The starting design was a 119-residue nanobody that lay against a nucleotidyltransferase from Campylobacterales, using both its loops and its framework.

Target sequence: MNNQILEKLKQLKPRIKNEGFELIGVFGSFARNEEKPTSDIDILYQIKDTKEYLKKYSGWNSITHIIEIKELLKKELNRNIDFVDKSSLDSIASKYIKKDLIYV

Starting sequence: QVQLQESGGGLVQAGGSLRLSCAASGSTFSVHFMGWYRQAPGKLRELVAAIHIFGATLYADSVKGRFTISRDNAKNTVYLQMNSLKAEDTAVYYCNAFDLVGGVFNEYWGQGTQVTVSS

Computed backbone of the complex, before any changes:
């Protein structure tokens, strides 16, 4: 079950990178094998080139774009997802995520 | 750090109306996106409506013409007016917000408010 999600994410990684989002890994209950049927998949990502991203996607367009990426992931994984920017994490959250992270 | 407080959920008969509110605290007017998702039992969470700080709106097809999102920037509050409610609108409604600061997306969620539409 967890392997199927990881393999699907690895397959999606190049496509999502072309959209400006680099998938890093899975964390949370799925990474710990503690997921319930209703659990969200916690996915860590980053934007490697923020300046170039914001030139292409600014204002409302950046918001609709990330919503589209989240909807793609939700559809492909048939699960609710949390799509978390690595740069949004404080030091405490980073420590907890690093502990459990499964790289994609 | 943004915190979201929802209110206005409850039980309503089909054809009735409800107004949801979500107040954002701990933020300025830099919250670019505020909106509503919903999740019914056994279903995935879906976007219902969203509004940008400059007023652009987005609606799910299933709610167009029945729901209206609006925003009061002075109160940092978003509203969802839900009219002509149907049984299929029964769900937990979650307030959601995005903050885009320096090219970093920060996403925030409320705790959810139950809306139940009886037939």
């Amino acid at each position: 079950m967890n392997n199927q999600i990881l393999e699907k994410l690895k397959q999606l990684k190049p496509r999502i990178k072309n959209e400006g989002f680099e998938l890093i890994g899975v964390f949370g209950s799925f990474a710990r094998n503690e997921e319930k049927p209703t659990s969200d998949i916690d996915i860590l990502y980053q934007i490697k080139d923020t300046k170039e991203y914001l030139k292409k996607y600014s204002g409302w367009n950046s918001i609709t774009h990330i919503i589209e990426i989240k909807e793609l992931l939700k559809k492909e994984l048939n699960r609710n997802i949390d799509f978390v920017d690595k740069s949004s994490l404080d030091s405490i959250a980073s420590k907890y995520i690093k502990k459990d992270l499964i790289y994609v | 750090q943004v915190q979201l407080q929802e209110s206005g959920g409850g039980l309503v008969q089909a054809g009735g109306s409800l107004r949801l509110s979500c107040a954002a605290s701990g933020s300025t007017f830099s919250v670019h996106f505020m909106g509503w998702y919903r999740q019914a039992p056994g279903k995935l969470r879906e976007l219902v409506a969203a509004i940008h700080i400059f007023g652009a709106t987005l609606y799910a097809d299933s709610v167009k013409g029945r729901f209206t999102i609006s925003r009061d920037n002075a109160k940092n509050t978003v509203y969802l007016q839900m009219n002509s409610l149907k049984a299929e609108d029964t769900a937990v409604y979650y307030c959601n917000a995005f903050d885009l600061v320096g090219g970093v997306f920060n996403e925030y969620w409320g705790q959810g408010t139950q809306v139940t539409v009886s037939s």

Nothing was tested at the bench: all structures and effects on binding are model predictions. Numbering runs sequentially along each chain, without an antibody scheme.

The binder's CDR1 and CDR2 covered a helical patch around the target's Trp60. CDR3 reached the target's Ile47, Tyr53, Ile66 and Ser88, and made a backbone hydrogen bond to strand residue Asp85. In the framework, Gln39, Leu44 and Arg45 met the target's stretch from Lys74 to Asn80, with Arg45 also salt-bridged to its Asp40. Each trial edited the best binder so far, called the reference, and was compared with it.

Trial 1 made Phe33Thr in CDR1 and Phe105Trp in CDR3. Phe33 had packed on the target's Trp60, Ile63 and Ile67, while Phe105 lay among its Phe21, Ile47, Tyr53, Ser62 and Ile66. The variant ranked far worse and could not be placed reliably. Shrinking one hydrophobic contact while enlarging another may have spoiled the fit.

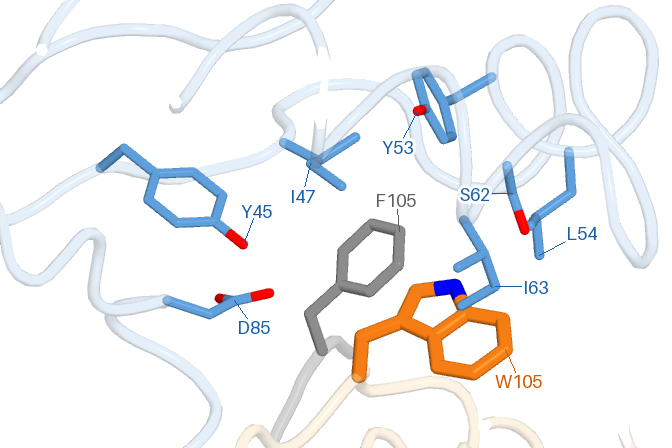
Phe105Trp laid onto the earlier pose near the target's Ile47, Tyr53 and Asp85, with the old side chain gray, the new one orange and target residues blue. Dashes in these pictures mark polar contacts in a single prediction; the text counts only contacts that most of the models share.

Trial 2 paired Leu100Phe with Phe105Val, both in CDR3. Leu100 had only grazed the target's Leu54 and Ser62, beside the pocket holding Phe105. This design ranked worse, and its position was uncertain. Valine was probably too short to fill the space left by the ring.

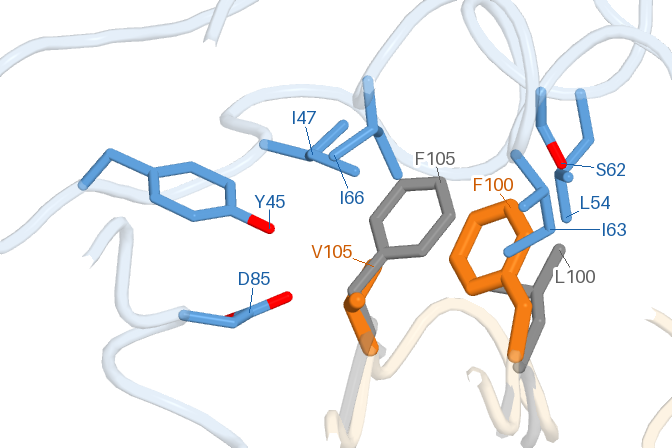
Phe105Val and Leu100Phe with the target's Ile47, Leu54, Ser62 and Ile66.

In trial 3, Ile51Thr in CDR2 and Gly102Leu in CDR3 changed residues that brushed the target's Trp60 and Thr50, respectively. The ranking hardly moved, and the reference stayed. Both contacts remained faint, suggesting that these positions lay at the margin.

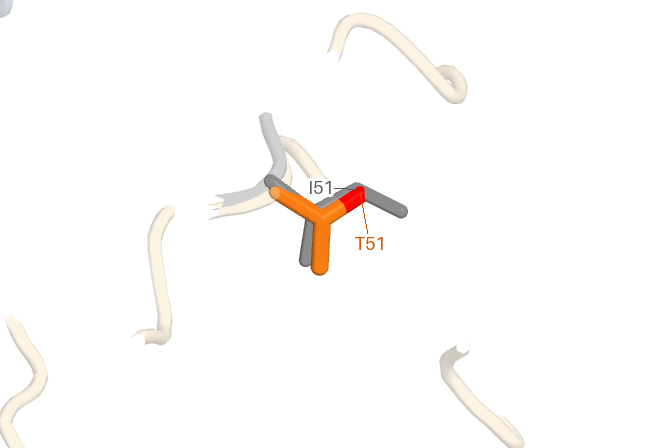
Ile51Thr, with no target residue close enough to draw.

Trial 4 combined Ala56Asn in CDR2 with Gly103Asp and Asn106Arg in CDR3. Ala56 had rested on the target's Trp60, Gly103 had skimmed its Ile47, Thr50, Leu54 and Asp85, and Asn106 had just reached Ser88. The variant ranked better and became the reference. Asn56 stayed on Trp60, Asp103 packed on Thr50 and Arg106 on Ser88, though Phe105 lost Ser62. Longer side chains plausibly firmed up loose edges, but no single edit could be credited.

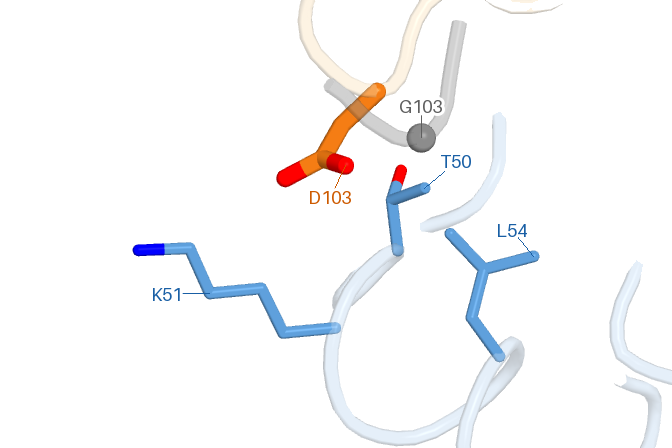
Gly103Asp with the target's Thr50, Lys51 and Leu54.

Trial 5 introduced Leu58Asp in CDR2 and Arg106Tyr, where the old residues had leaned on the target's Trp60 and Ser88. It ranked far worse, with no dependable pose. A short, charged aspartate was likely a poor substitute for leucine against the indole ring, although the tyrosine may have contributed.

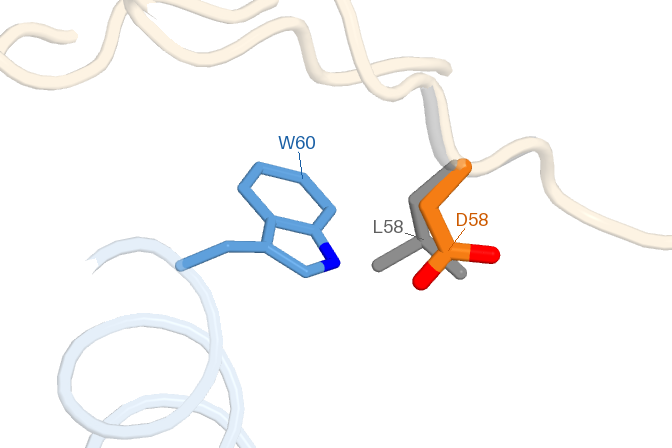
Leu58Asp laid onto the earlier pose beside the target's Trp60.

Trial 6 brought together Phe33Val, Asn56Lys and Leu100Ile. Phe33 had covered the target's Trp60, Ile63 and Ile67, Asn56 touched Trp60, and Leu100 by now packed on Leu54. The result ranked about level with the reference, which was kept. Val33 gave up only Ile67, Lys56 stayed on Trp60, Ile100 shifted to Ile63, and Phe105 picked up Ser62 and Ile63. A smaller hydrophobic residue at 33 seemed tolerable, perhaps because its neighbours compensated.

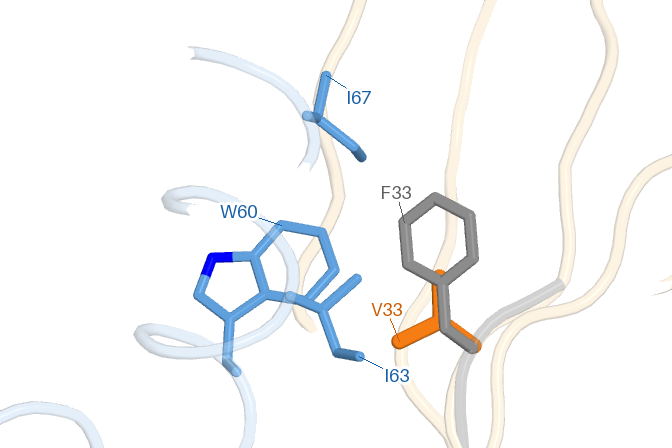
Phe33Val with the target's Trp60, Ile63 and Ile67.

Asn56Val and Phe98Leu made up trial 7. Asn56 had sat against the target's Trp60, and Phe98, in CDR3, across its Ile63 and Ile66. The pair ranked far worse. Val56 still met Trp60, but Leu98 reached only Ile63. Since position 56 had accepted quite different side chains, reduced coverage of the helix at 98 was the likelier cause.

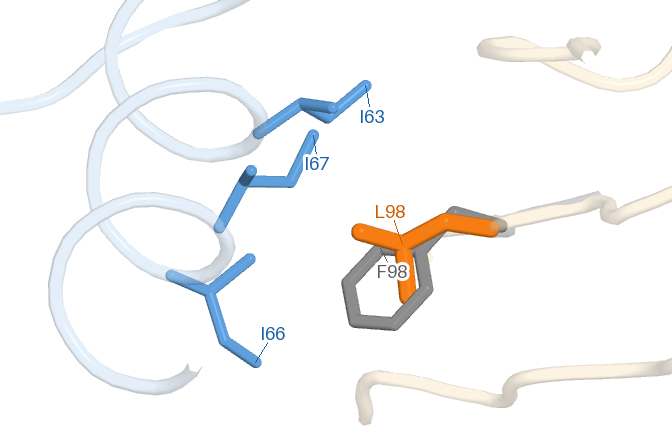
Phe98Leu with the target's Ile63, Ile66 and Ile67.

Trial 8 made Ile51Asn, Val104Ile and Glu107Asp. Ile51 had been at the fringe of the target's Trp60, while in CDR3 Val104 packed on Ser87 and Ser88 and Glu107 formed a salt bridge with Lys70. This variant ranked worse. Asn51 drifted out of contact, but Ile104 and Asp107 kept the same partners, so the contacts did little to explain the drop.

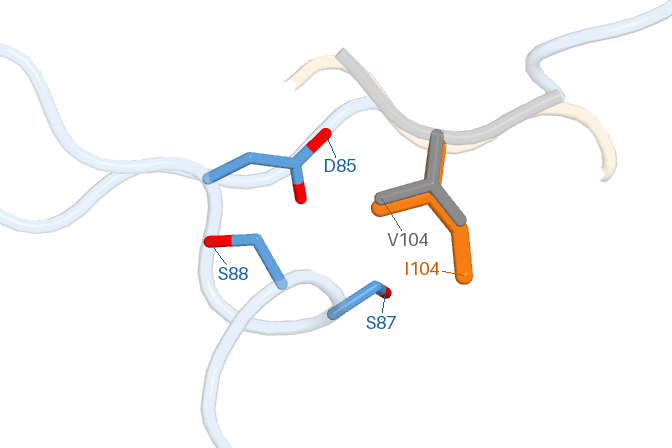
Val104Ile with the target's Asp85, Ser87 and Ser88.

In trial 9, Leu58Tyr replaced the leucine on the target's Trp60, and Glu107Gln the glutamate paired with its Lys70. The design ranked far worse, and the model found no convincing placement. Neutral glutamine cannot form a salt bridge, and tyrosine may have been too bulky beside Trp60; either could have been responsible.

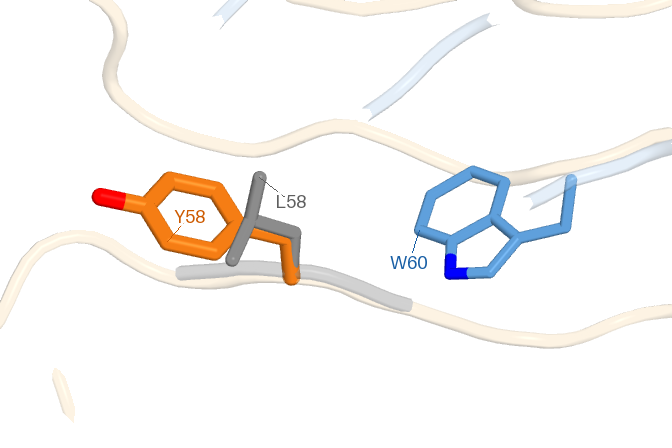
Leu58Tyr laid onto the earlier pose next to the target's Trp60.

Trial 10 tested His52Asp in CDR2 and Gly102Asp. His52 had packed on the target's Trp60, whereas Gly102 had no lasting partner. The variant ranked better, and both edits were carried forward. Asp52 remained on Trp60, Asp102 stayed out of contact, and Phe105 regained Ser62. Added negative charge may have suited this lysine-rich target, though no new salt bridge appeared to support that idea.

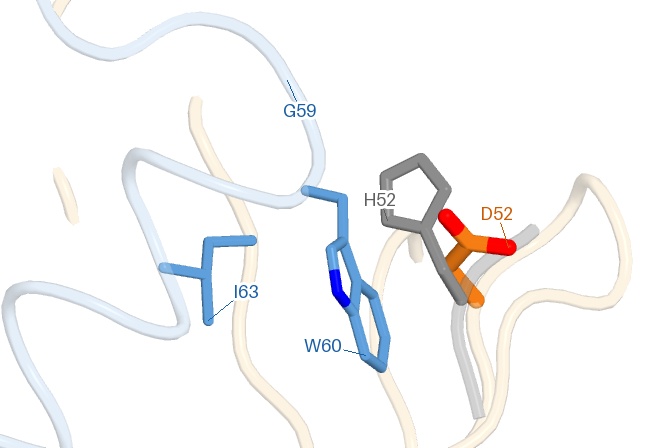
His52Asp with the target's Gly59, Trp60 and Ile63.

Trial 11 applied Phe98Tyr, Asp103Trp and Glu107Asp, at residues that had touched the target's Ile63 and Ile66, Thr50, and Lys70, respectively. It ranked far worse. Yet all those contacts survived, and Trp103 added Lys51 and Leu54. A hydroxyl buried among isoleucines, an oversized ring or a strained, shorter salt bridge might each carry a cost that contacts alone would not reveal.

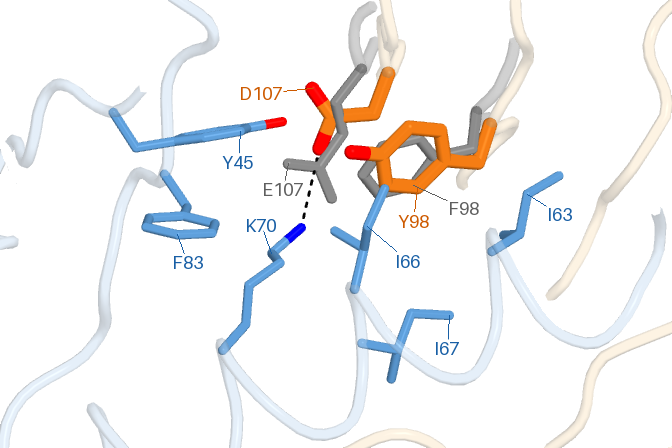
Phe98Tyr and Glu107Asp with the target's Ile63, Ile66, Ile67 and Lys70.

Trial 12 joined Phe33Gly, Asn56Leu and Phe105Thr. Phe33 and Asn56 had shared the target's Trp60 patch, and Phe105 had filled the pocket lined by Ile47, Tyr53, Ser62 and Ile66. The design ranked far worse and lacked a trustworthy pose. Removing both rings probably stripped away too much hydrophobic packing.

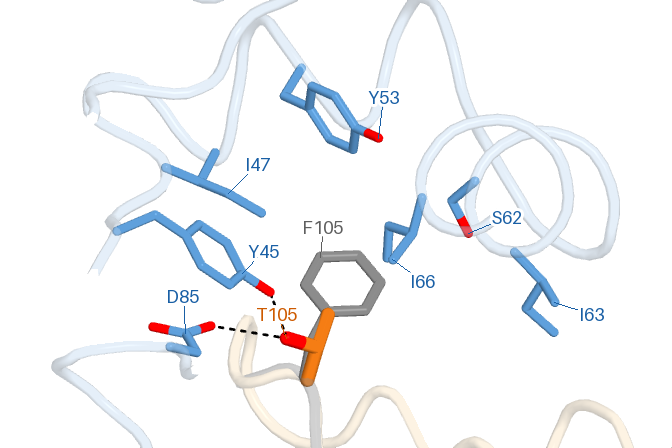
Phe105Thr with the target's Ile47, Tyr53, Ser62, Ile66 and Asp85.

Trial 13 changed adjacent residues with Asp103Met and Val104Ser. Asp103 had touched the target's Thr50, and Val104 its Ser87 and Ser88. Together they ranked better, giving a new reference. Met103 stretched across Thr50, Lys51 and Leu54, while Ser104 kept its packing and hydrogen-bonded to the side chain and backbone of Ser87. A hydroxyl plausibly suited this polar spot better than valine. Trp103 had reached the same helix residues in a much poorer design, so methionine's flexibility may have mattered, or the gain may have come from serine.

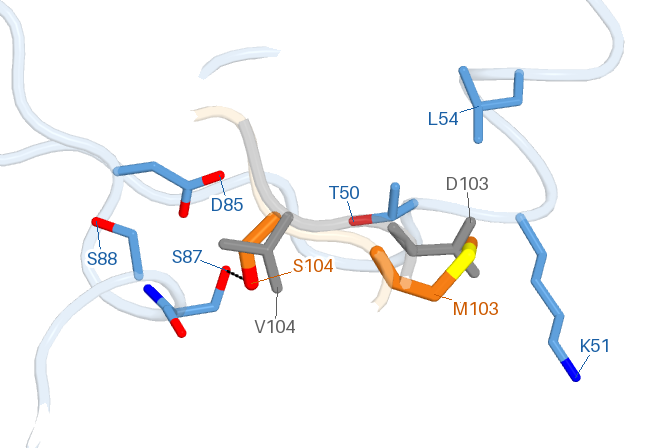
Val104Ser and Asp103Met with the target's Thr50, Lys51, Leu54, Ser87 and Ser88.

Trial 14 comprised Asp52Val, Phe105Gln and Glu107Trp, replacing the residues on the target's Trp60, in its Ile47 pocket and opposite its Lys70. The variant ranked far worse, and its binding mode was unresolved. Putting a polar amide in a largely hydrophobic pocket while removing the charge facing Lys70 was a likely explanation.

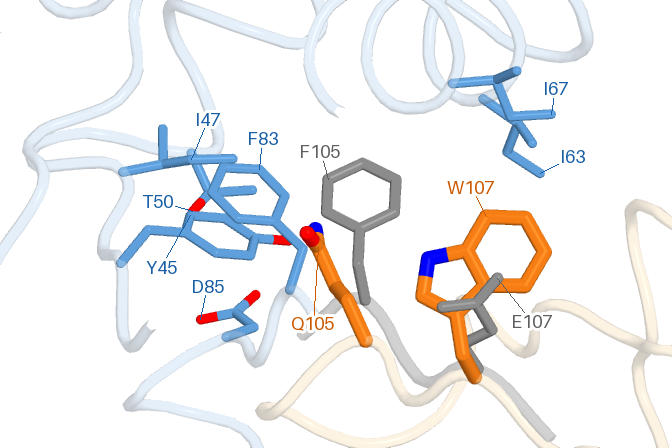
Phe105Gln and Glu107Trp laid onto the earlier pose near the target's Ile47, Ile67, Phe83 and Asp85.

In trial 15 the edits were Asp52Phe, Phe105Leu and Arg106Tyr, where the old residues had met the target's Trp60, the Ile47 pocket and Ser88. This design ranked far worse. Leu105 kept Ile66 and the backbone bond to Asp85 but lost Ile47, Tyr53 and Ser62, suggesting that hydrophobicity without the ring's reach was insufficient. Phe52 lay on Trp60 and Ile63, perhaps displacing the binder's Phe33 and Leu58, which both left Trp60. Tyr106 stayed on Ser88, while Ser104 lost its bond to the Ser87 backbone.

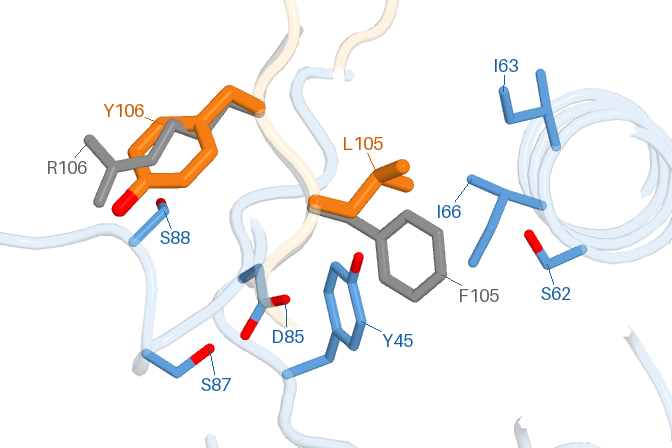
Phe105Leu and Arg106Tyr with the target's Ser62, Ile66, Asp85 and Ser88.

Trial 16 made Phe54Asp in CDR2, Leu100Phe and Phe105Tyr. The binder's Phe54 had no regular contact, Leu100 lay on the target's Leu54, and Phe105 occupied its usual pocket. The variant ranked much the same and was not adopted. Asp54 remained free and Phe100 added Thr50. Tyr105 held the pocket, trading Tyr53 for Ile63 and hydrogen-bonding to Ser62, but Ser104 lost its bonds to Ser87. Gains and losses may have cancelled. The pocket appeared to accept a ring close to phenylalanine in size, which pointed back to valine as the problem in trial 2.

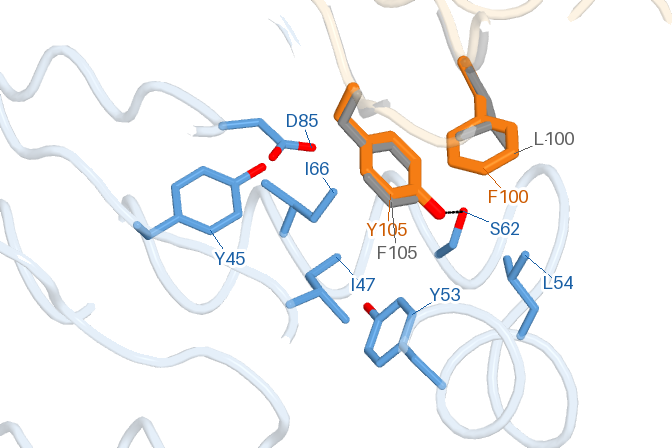
Phe105Tyr and Leu100Phe with the target's Ile47, Tyr53, Leu54, Ser62 and Ile66.

Trial 17 combined Val101Ser and Ser104Gly in CDR3. Val101 had made no persistent contact, while Ser104 was hydrogen-bonded to the target's Ser87. The pair ranked worse. Gly104 lost those bonds, Ser101 merely skimmed Thr50 and Leu54, and Met103 came off its helix. Leu100 gained Ile63 and Asp102 gained Lys51, suggesting that the loop had rearranged, possibly loosened by glycine.

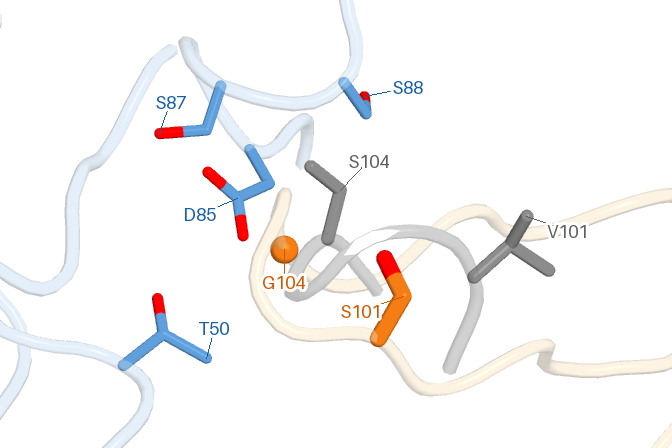
Ser104Gly and Val101Ser with the target's Thr50, Asp85, Ser87 and Ser88.

Trial 18 paired Phe33Gly with Arg106Lys. Phe33 had spanned the target's Trp60, Ile63 and Ile67, and Arg106 had rested on Ser88. The variant ranked worse. Gly33 was left with a faint touch on Ile63, whereas Lys106 kept Ser88. Elsewhere, Ser104 lost a hydrogen bond to Ser87, and Arg45 gained a salt bridge to the target's Asp82. Unlike valine, glycine left the hydrophobic patch uncovered, the most probable cause.

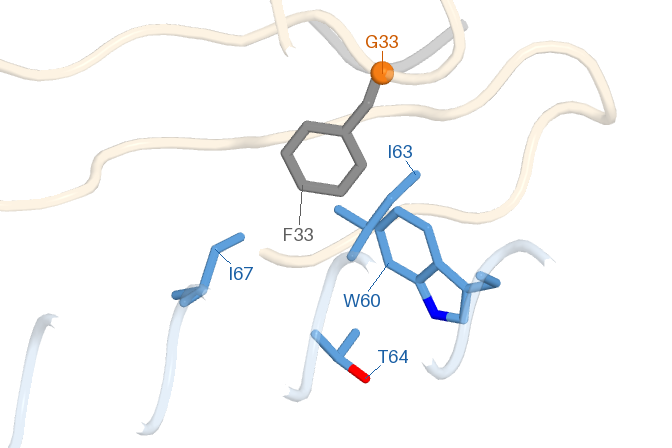
Phe33Gly with the target's Trp60, Ile63, Thr64 and Ile67.

The best design overall came from trial 13. It ranked far better than the start and had a confidently predicted interface, carrying His52Asp, Ala56Asn, Gly102Asp, Gly103Met, Val104Ser and Asn106Arg.

Final sequence: QVQLQESGGGLVQAGGSLRLSCAASGSTFSVHFMGWYRQAPGKLRELVAAIDIFGNTLYADSVKGRFTISRDNAKNTVYLQMNSLKAEDTAVYYCNAFDLVDMSFREYWGQGTQVTVSS

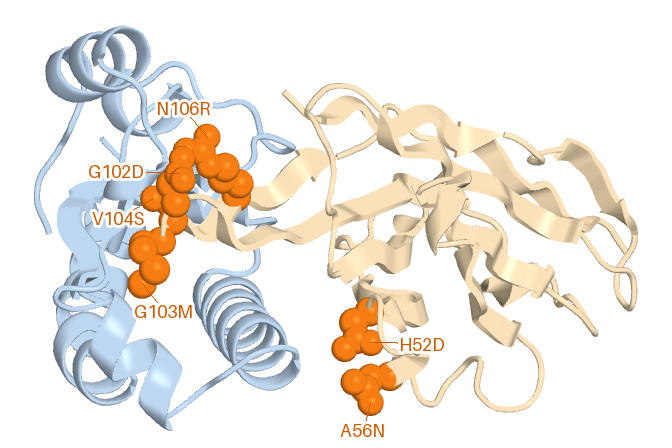
The whole final complex, with the target pale blue, the binder pale orange and side chains that differ from the start as orange spheres.

Because edits always came in groups, the preferences at individual positions remain inferences. The predictions favored a hydrophobic core on the target's helical face. Binder position 105 did best with phenylalanine, or comparably with tyrosine, in the Ile47 and Ile66 pocket, its backbone bonded to Asp85. Phe98 on Ile63 and Ile66, Leu58 on Trp60, and a hydrophobic side chain at 33 completed that core. Glu107 opposite Lys70 was present in every design that held or improved its rank. The framework contacts of Gln39, Leu44 and Arg45 persisted but were never tested by edits.

The predicted gains came around this core: methionine at 103 along the target's Thr50 to Leu54 helix, serine at 104 bonding to Ser87, arginine at 106 on Ser88, and small polar residues at 52 and 56 beside Trp60, with aspartate at the noncontacting 102. The predictions argued against nonaromatic residues or tryptophan at 105, glycine at 33 or 104, a bulky ring at 52, and replacing Leu58, Phe98 or Glu107, even when the substitute kept the same contacts.